# Nanobody Mutations at the Surface of a P-II Protein

The target is nitrogen regulatory protein P-II from Nitrosotalea, possibly just one domain of it: MVYMIRIDAIVPQNDIRAISEALKKIDVGGITIMKVRGRGKHAGPALHAAKGTETFIPEFSDKYILTVIVDEKDENEVVNIVRNHTKVGKIFMYKLSRAVDIATGAENEKAI

The starting binder is a 112-residue nanobody (VHH): EVQLVESGGGLVQAGGSLRLSCVASGITLSDYAWAWYRQPPGNERDWVATILDDEKYYADSVKGRFTVSRDNAKNTLYLQMNSLEPEDTATYYCWDRDDRIWGQGTLVTVSS

Predicted structure:
């Protein structure tokens, strides 16, 4: 049985373009990008206040989640491409039980 | 008719080398989306390597030992396999992502 896999890559903003372009080149075109805020286990870099010389370490920082849905056989290829274009972040994989195209009712691989 | 034909497999001792070829016929090869996969005995197909324009990507298990390349004049994709280990025993397939075509496979057996 062949499954569709949702891959969520939480990556720095600066790496989004390179990851997206590489995935587009292997015909992974359905890419969703979400801008979120998160707090990691490690403190982020100190920032300067917009006015003055004050520095602070923000509690939450901007992060980006890049989401793609691929055939299970492509999972490791996508993971490797993402890892080759960023040095930090997390990748989570989810096996989809079902996918449905809203307009057509097509299911699973045909929905994607 | 579009076909991919793999060759170059065989029996080799651990630590040895083999070079696999995948010759395409019936199409002009795309410059961007070729991959090698392998299917170990009794297991599912696993991604091995991708060549994408000038970029090359490798599974962690083969990085540093395998090299993917191509010769567009010969419509041929290559996989150079060095420092072979028994875990590399598998049927190796080339995959043309643009046309969504598998080759027939070539068996590599690595004896301990």
């Amino acid at each position: 049985m062949v499954y569709m896999i949702r891959i969520d890559a939480i990556v720095p903003q600066n790496d989004i373009r390179a990851i997206s372009e590489a995935l587009k080149k292997i015909d992974v075109g359905g890419i969703t990008i979400m801008k979120v805020r998160g707090r990691g286990k490690h403190a982020g870099p100190a920032l300067h206040a917009a006015k003055g010389t004050e520095t602070f370490i923000p509690e939450f920082s901007d992060k980006y989640i890049l989401t793609v849905i691929v055939d299970e056989k492509d999972e490791n290829e996508v993971v490797n491409i993402v890892r080759n274009h960023t040095k930090v972040g997390k990748i989570f994989m989810y096996k989809l039980s079902r996918a449905v195209d809203i307009a057509t009712g097509a299911e699973n691989e045909k929905a994607i | 008719e579009v076909q991919l034909v793999e060759s170059g497999g065989g029996l080799v001792q651990a630590g040895g080398s083999l070079r696999l070829s995948c010759v395409a016929s019936g199409i002009t090869l795309s410059d961007y989306a070729w991959a090698w996969y392998r299917q170990p005995p009794g297991n599912e197909r696993d991604w091995v390597a991708t060549i994408l324009d000038d970029e090359k990507y490798y599974a962690d298990s083969v990085k540093g030992r395998f090299t993917v390349s191509r010769d567009n004049a010969k419509n041929t994709l290559y996989l150079q396999m060095n420092s072979l280990e028994p875990e590399d025993t598998a049927t190796y397939y080339c995959w043309d992502r643009d046309d969504r075509i598998w080759g027939q496979g070539t068996l590599v057996t690595v004896s301990s």

The site of interest comprises the target's helical residues Ala22, Lys25, Ile26, Lys73, Asp74, Asn76, Glu77, Asn80, Ile81, Arg83, Asn84 and His85, plus Asp27 in a loop. The starting binder cannot be placed on the target with confidence.

All structures and outcomes here are computed, not measured. Each mutant is built on the best design so far and compared with it. Numbering runs sequentially along each chain, without an antibody scheme.

## The binder's three loops

If E55D goes into CDR2, is the predicted complex more or less stable?

Result: About equally stable. The acid shortens but keeps its charge, and the binder's position stays uncertain.

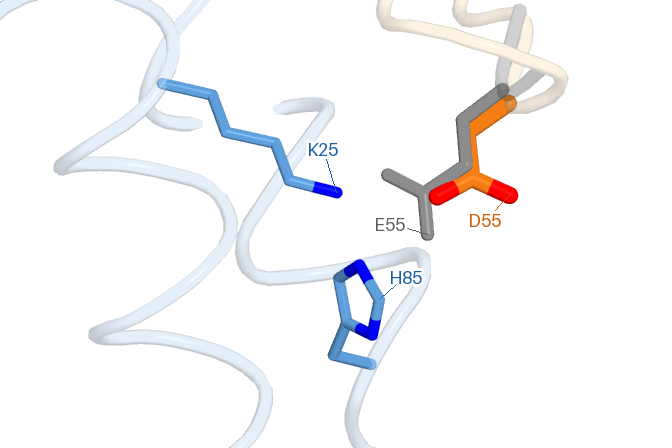
E55D near target Lys25 and His85, with the old side chain gray, the new one orange and target residues blue. Each close-up shows one of several predicted models, with close polar atoms joined by dashes; the description keeps to bonds found in a majority of the models.

Does R100K in CDR3 weaken or strengthen the modelled grip?

Result: It weakens it. Lysine keeps the charge but offers fewer hydrogen-bond donors. With neither version reliably docked, the cause is unknown.

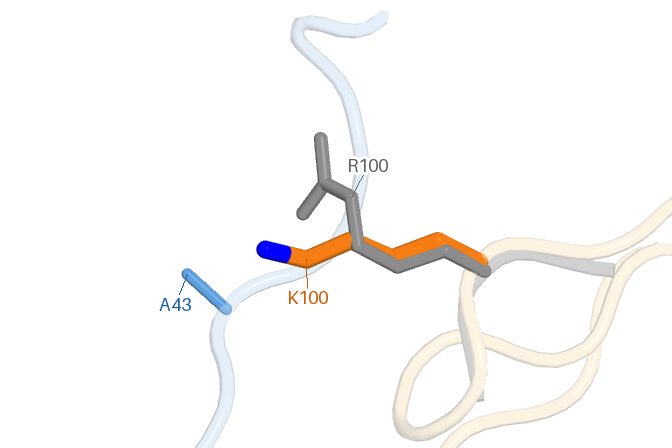
R100K near target Ala43, with the old binder overlaid on the new pose.

How is the CDR2 mutant T50V predicted to bind?

Result: More weakly. A methyl replaces a hydroxyl, preserving shape but removing a polar group. No trustworthy contacts show whether that matters.

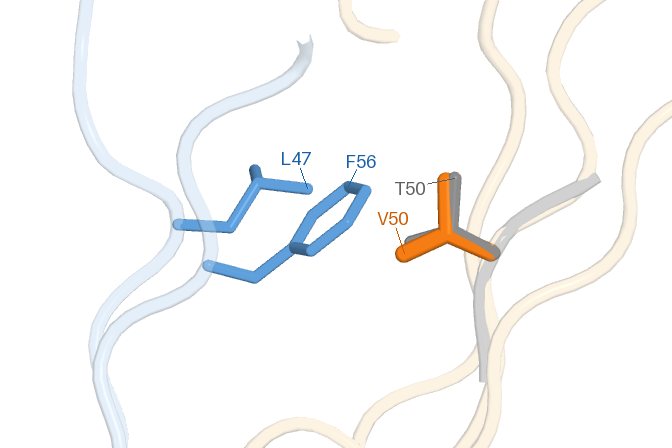
T50V near target Leu47 and Phe56, with the old binder overlaid on the new pose.

Would L52F/A59K in CDR2 be a step backward?

Result: Yes, predicted binding worsens. One mutation adds aromatic bulk and the other a positive charge, and neither can be singled out.

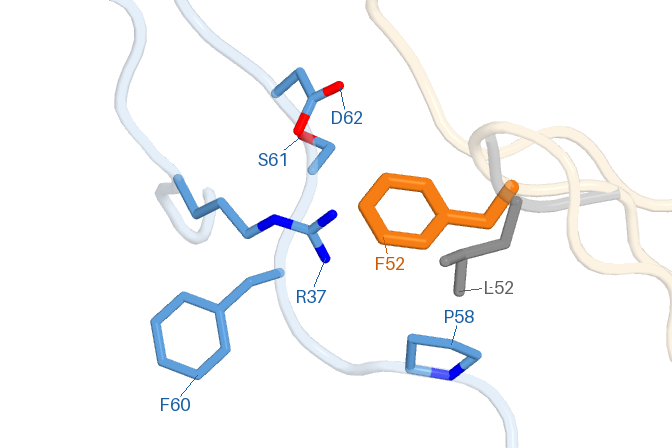
L52F near target Arg37, Pro58 and Phe60, with the old binder overlaid on the new pose.

Would skipping Y32V/Y57F, in CDR1 and CDR2, mean missing a better binder?

Result: No, it is predicted to bind about the same. Two hydroxyls and one ring disappear, and the docking remains unresolved.

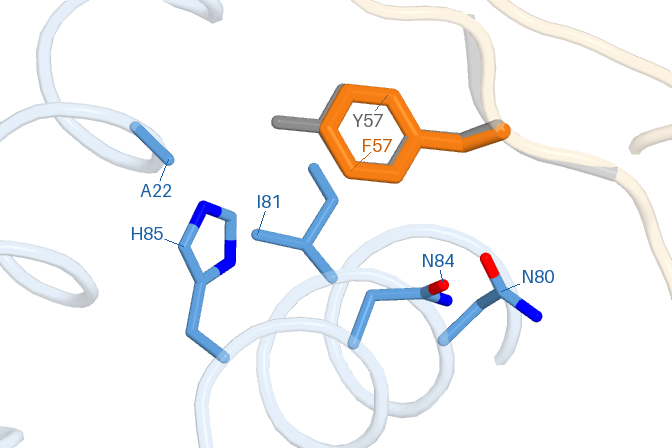
Y57F near target Ile81, Asn84 and His85.

With E55N in CDR2, is the computed complex more or less stable?

Result: Less stable. Since aspartate is tolerated here, the negative charge may matter, though no dependable contact confirms it.

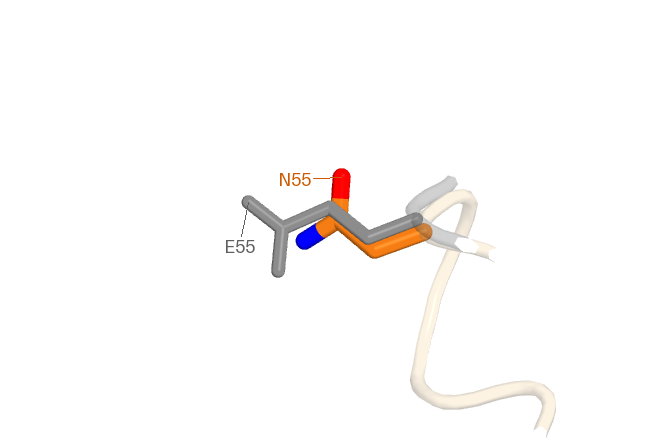
E55N, with the old binder overlaid on the new pose and no target residue close enough to draw.

What does D53N in CDR2 do to the predicted grip?

Result: It loosens it. Another acid becomes an amide, hinting that this loop benefits from negative charge, but the placement is again uncertain.

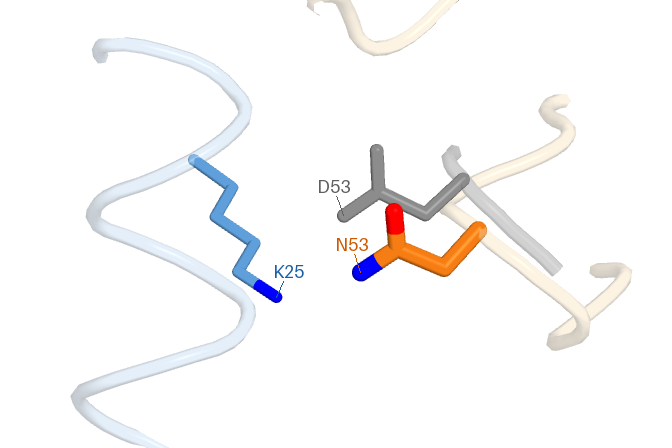
D53N near target Lys25.

How does Y32E/W95Y, in CDR1 and CDR3, compare in modelled binding?

Result: It is roughly level. An added acid and a smaller aromatic ring still leave the binder without a credible position.

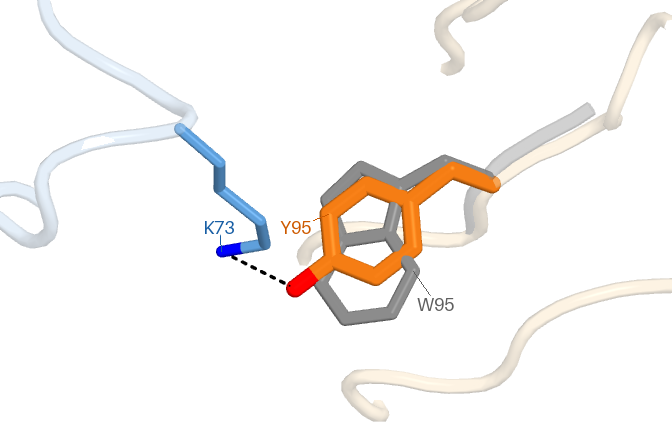
W95Y near target Lys73.

Is R97K/R100S in CDR3 a step backward?

Result: Yes, predicted binding declines. The loop loses two arginines and one positive charge, but no reliable interface explains the decline. The starting sequence remains the best design so far.

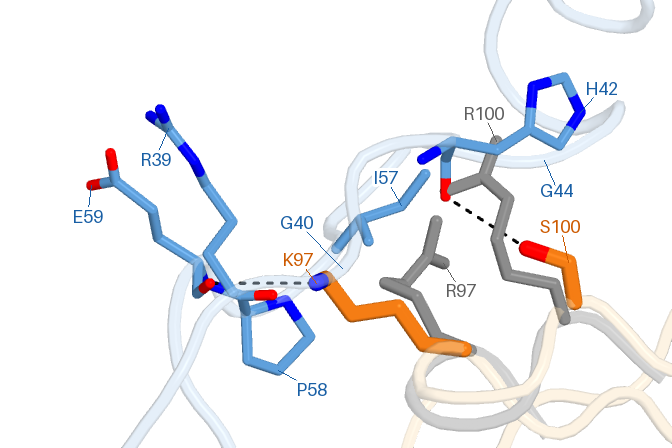
R97K/R100S near target Arg39, His42 and Glu59, with the old binder overlaid on the new pose.

Would leaving out D98R in CDR3 mean missing a better binder?

Result: Yes, predicted binding is far better, and this becomes the best design so far. The binder now docks credibly, with its Arg98 just brushing target Asp27. Reversing the charge may replace repulsion with attraction beside this acidic patch, although so light a contact cannot by itself explain the size of the gain.

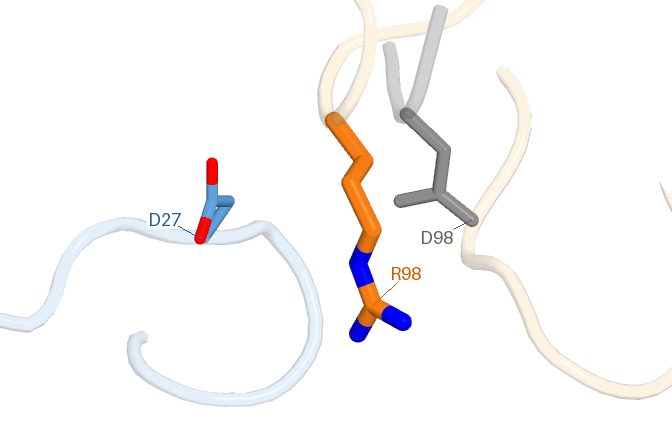
D98R near target Asp27.

## CDR2 and CDR3 along the target's helices

If Y58K goes into CDR2, is the predicted complex more or less stable?

Result: About equally stable. Binder residue 58 hydrogen-bonds to target Asn80 through its backbone, which lysine does just as tyrosine does.

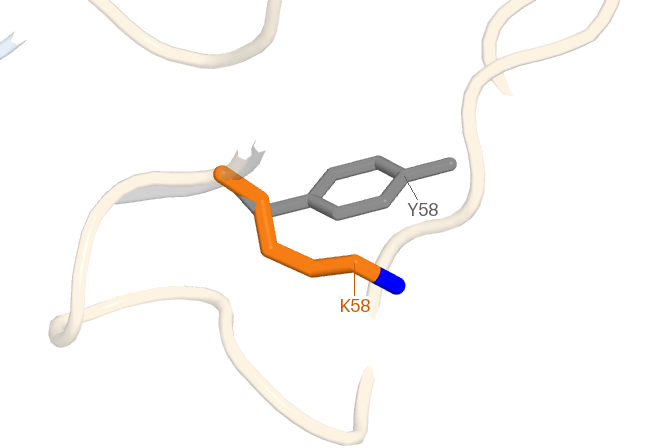
Y58K, with no target residue close enough to draw.

Does R97H in CDR3 weaken or strengthen the modelled grip?

Result: Neither, it is essentially unchanged. Binder Arg97 rests against target Ile26 and Asp27, hydrogen-bonds to the Ile26 backbone and forms salt bridges with Asp74 and Glu77. Histidine keeps both Ile26 interactions and hydrogen-bonds to Glu77, so the salt bridges appear dispensable.

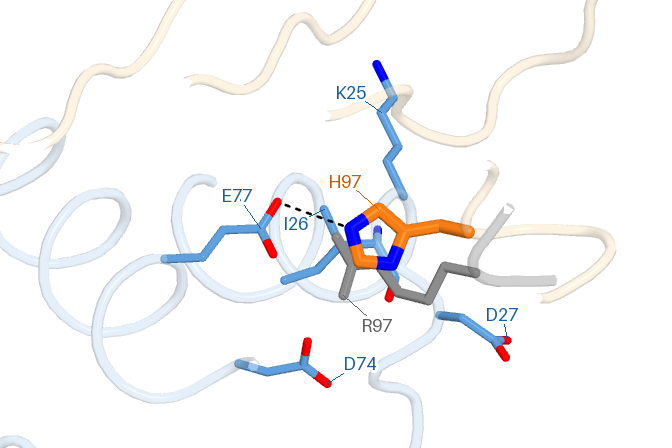
R97H near target Ile26, Asp27, Asp74 and Glu77.

How is the CDR3 mutant R98L predicted to bind?

Result: Far more weakly. The light contact with target Asp27 goes, and confidence in the docking goes with it. Leucine, like the original aspartate, fails to support the complex, suggesting that arginine contributes something beyond removing an acid, perhaps its positive charge.

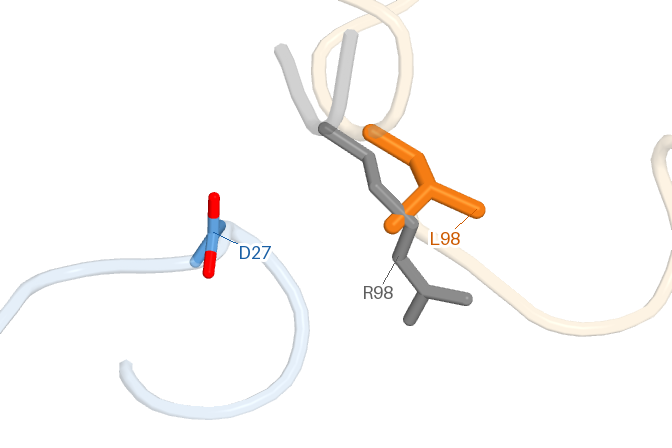
R98L near target Asp27.

Would E55D/R97H, in CDR2 and CDR3, be a step backward?

Result: No, predicted binding stands still. Binder Asp55 loses the glutamate's faint contact with target His85. Binder His97 gives up arginine's salt bridges but contacts and hydrogen-bonds to target Ile26 and Glu77. Binder Arg100 gains a salt bridge with target Asp27, possibly offsetting the losses.

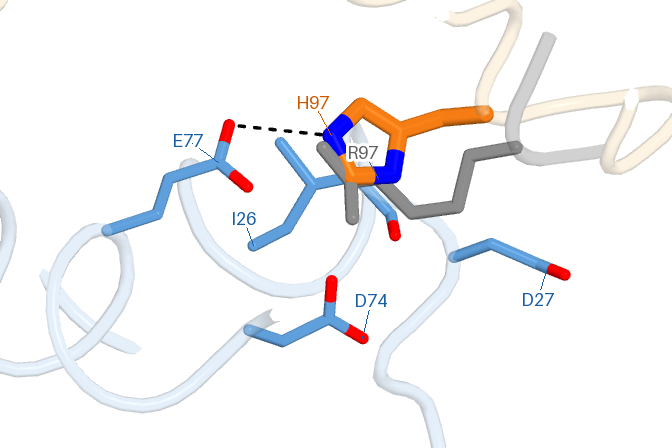
R97H near target Ile26, Asp27, Asp74 and Glu77.

Would omitting Y57W/W95G, in CDR2 and CDR3, mean missing a better binder?

Result: No, predicted binding is far worse, and the docking becomes unreliable. Binder Tyr57 ordinarily lies against target Ile81 and Asn84 and hydrogen-bonds to His85, while binder Trp95 leans on target Lys73. Tryptophan at 57 is bulkier and lacks the hydroxyl, and glycine at 95 removes a whole side chain. Either could be responsible.

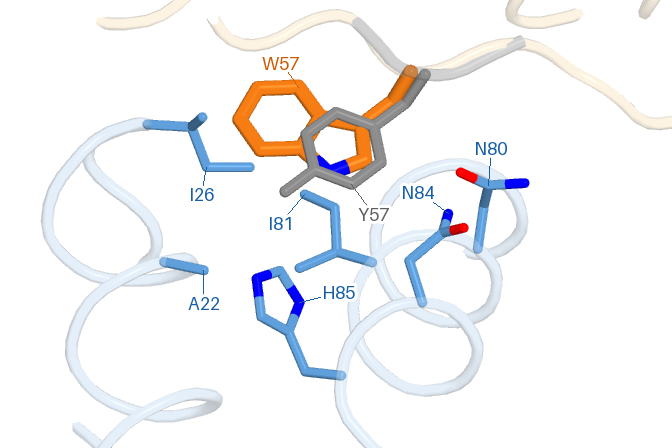
Y57W near target Ile81, Asn84 and His85.

## Binder positions 58, 100, 52 and 50

With Y58S/R100K, in CDR2 and CDR3, is the computed complex more or less stable?

Result: More stable, and both mutations join D98R in the best design so far. Binder Ser58 keeps the backbone hydrogen bond to target Asn80. Binder Lys100 grazes target Asp27, where arginine has no lasting contact. These small differences do not explain the gain, and neither mutation can take the credit, particularly as R100K alone fares worse in the starting sequence.

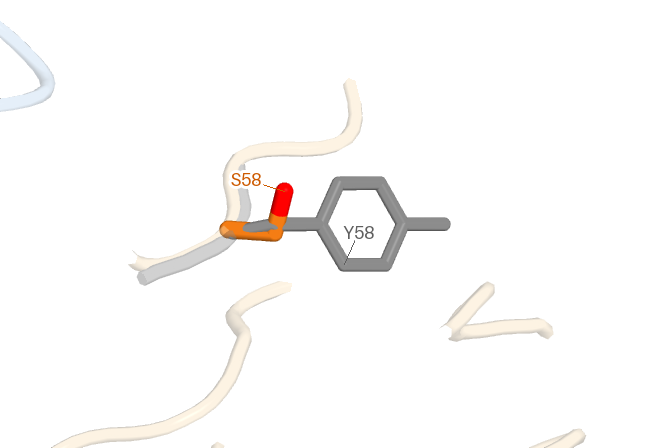
Y58S, with no target residue close enough to draw.

Does L52V in CDR2 weaken or strengthen the predicted grip?

Result: It strengthens it, and the mutation is carried forward. Binder Leu52 touches target Ala22, Lys25 and Ile26, whereas valine touches only Lys25. Fewer contacts accompany a better outcome, so the smaller side chain may let the loop sit more comfortably. The earlier decline with phenylalanine fits this idea, though that mutant has a second change.

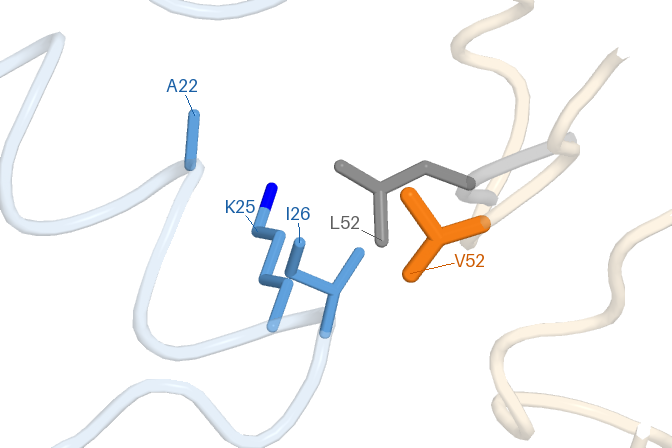
L52V near target Ala22, Lys25 and Ile26.

How is the CDR2 mutant T50P predicted to bind?

Result: Far more weakly, with no dependable placement. Binder Thr50 nestles against target Glu77 and hydrogen-bonds to it. Proline lacks the hydroxyl and may also distort the backbone. Valine's earlier decline is consistent with a role for that hydroxyl.

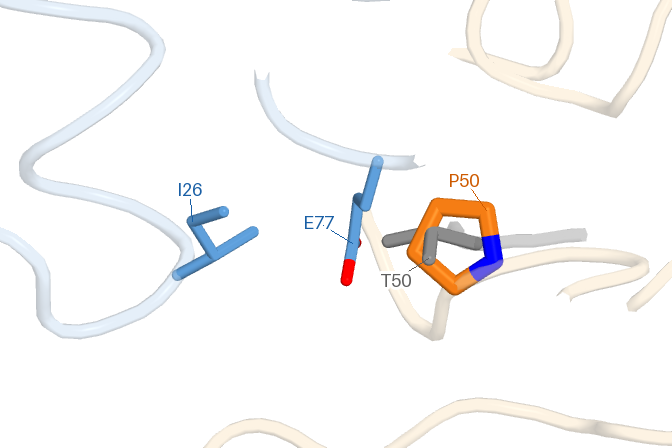
T50P near target Ile26 and Glu77.

## The whole interface

The best design overall carries L52V/Y58S/D98R/R100K: EVQLVESGGGLVQAGGSLRLSCVASGITLSDYAWAWYRQPPGNERDWVATIVDDEKYSADSVKGRFTVSRDNAKNTLYLQMNSLEPEDTATYYCWDRRDKIWGQGTLVTVSS

It is predicted to bind far better than the start, with moderate confidence in the interface.

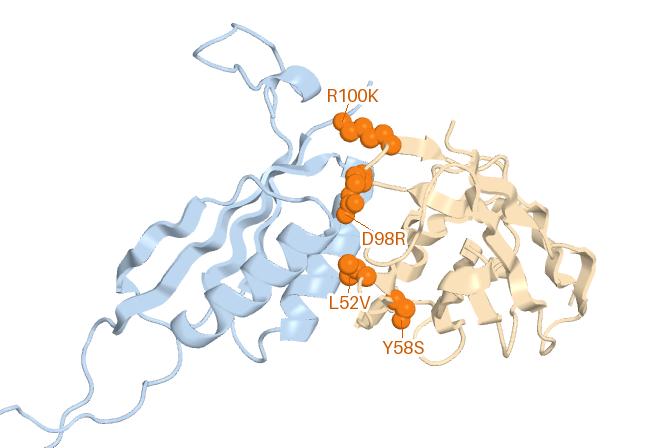
The final complex, with the target pale blue, the binder pale orange and side chains that differ from the start as orange spheres.

At the target's acidic patch, the predictions favor positive charge and hydrogen-bond donors. Binder Arg98 brings the largest gain despite little direct contact. Binder Arg97 lies against target Ile26 and Asp27 and pairs with Glu77, though histidine serves about as well. Binder Thr50 supplies another hydrogen bond to target Glu77.

Around target Lys25, the models favor a compact hydrophobic residue at binder position 52, alongside the acids Asp53 and Glu55, which both form salt bridges with that lysine in the final complex. Binder Ala33 adds contact with target Ile26, and binder Asp60 pairs with target Arg83.

Aromatic side chains cover much of the rest. Binder Tyr57 meets target Ile81, Asn84 and His85, and binder Trp47 covers target Asn76, Glu77 and Asn80. Binder Tyr37, Trp95 and Trp102 gather around target Lys73, with Tyr37 also hydrogen-bonding to its backbone and to Asp74. Binder position 58 works through its backbone and accepts varied side chains.

The predictions argue against aspartate or leucine at binder position 98, proline at 50, and Y57W combined with W95G. More tentatively, because the evidence comes from uncertainly docked designs, they disfavor valine at 50 and neutralizing the acids at 53 and 55.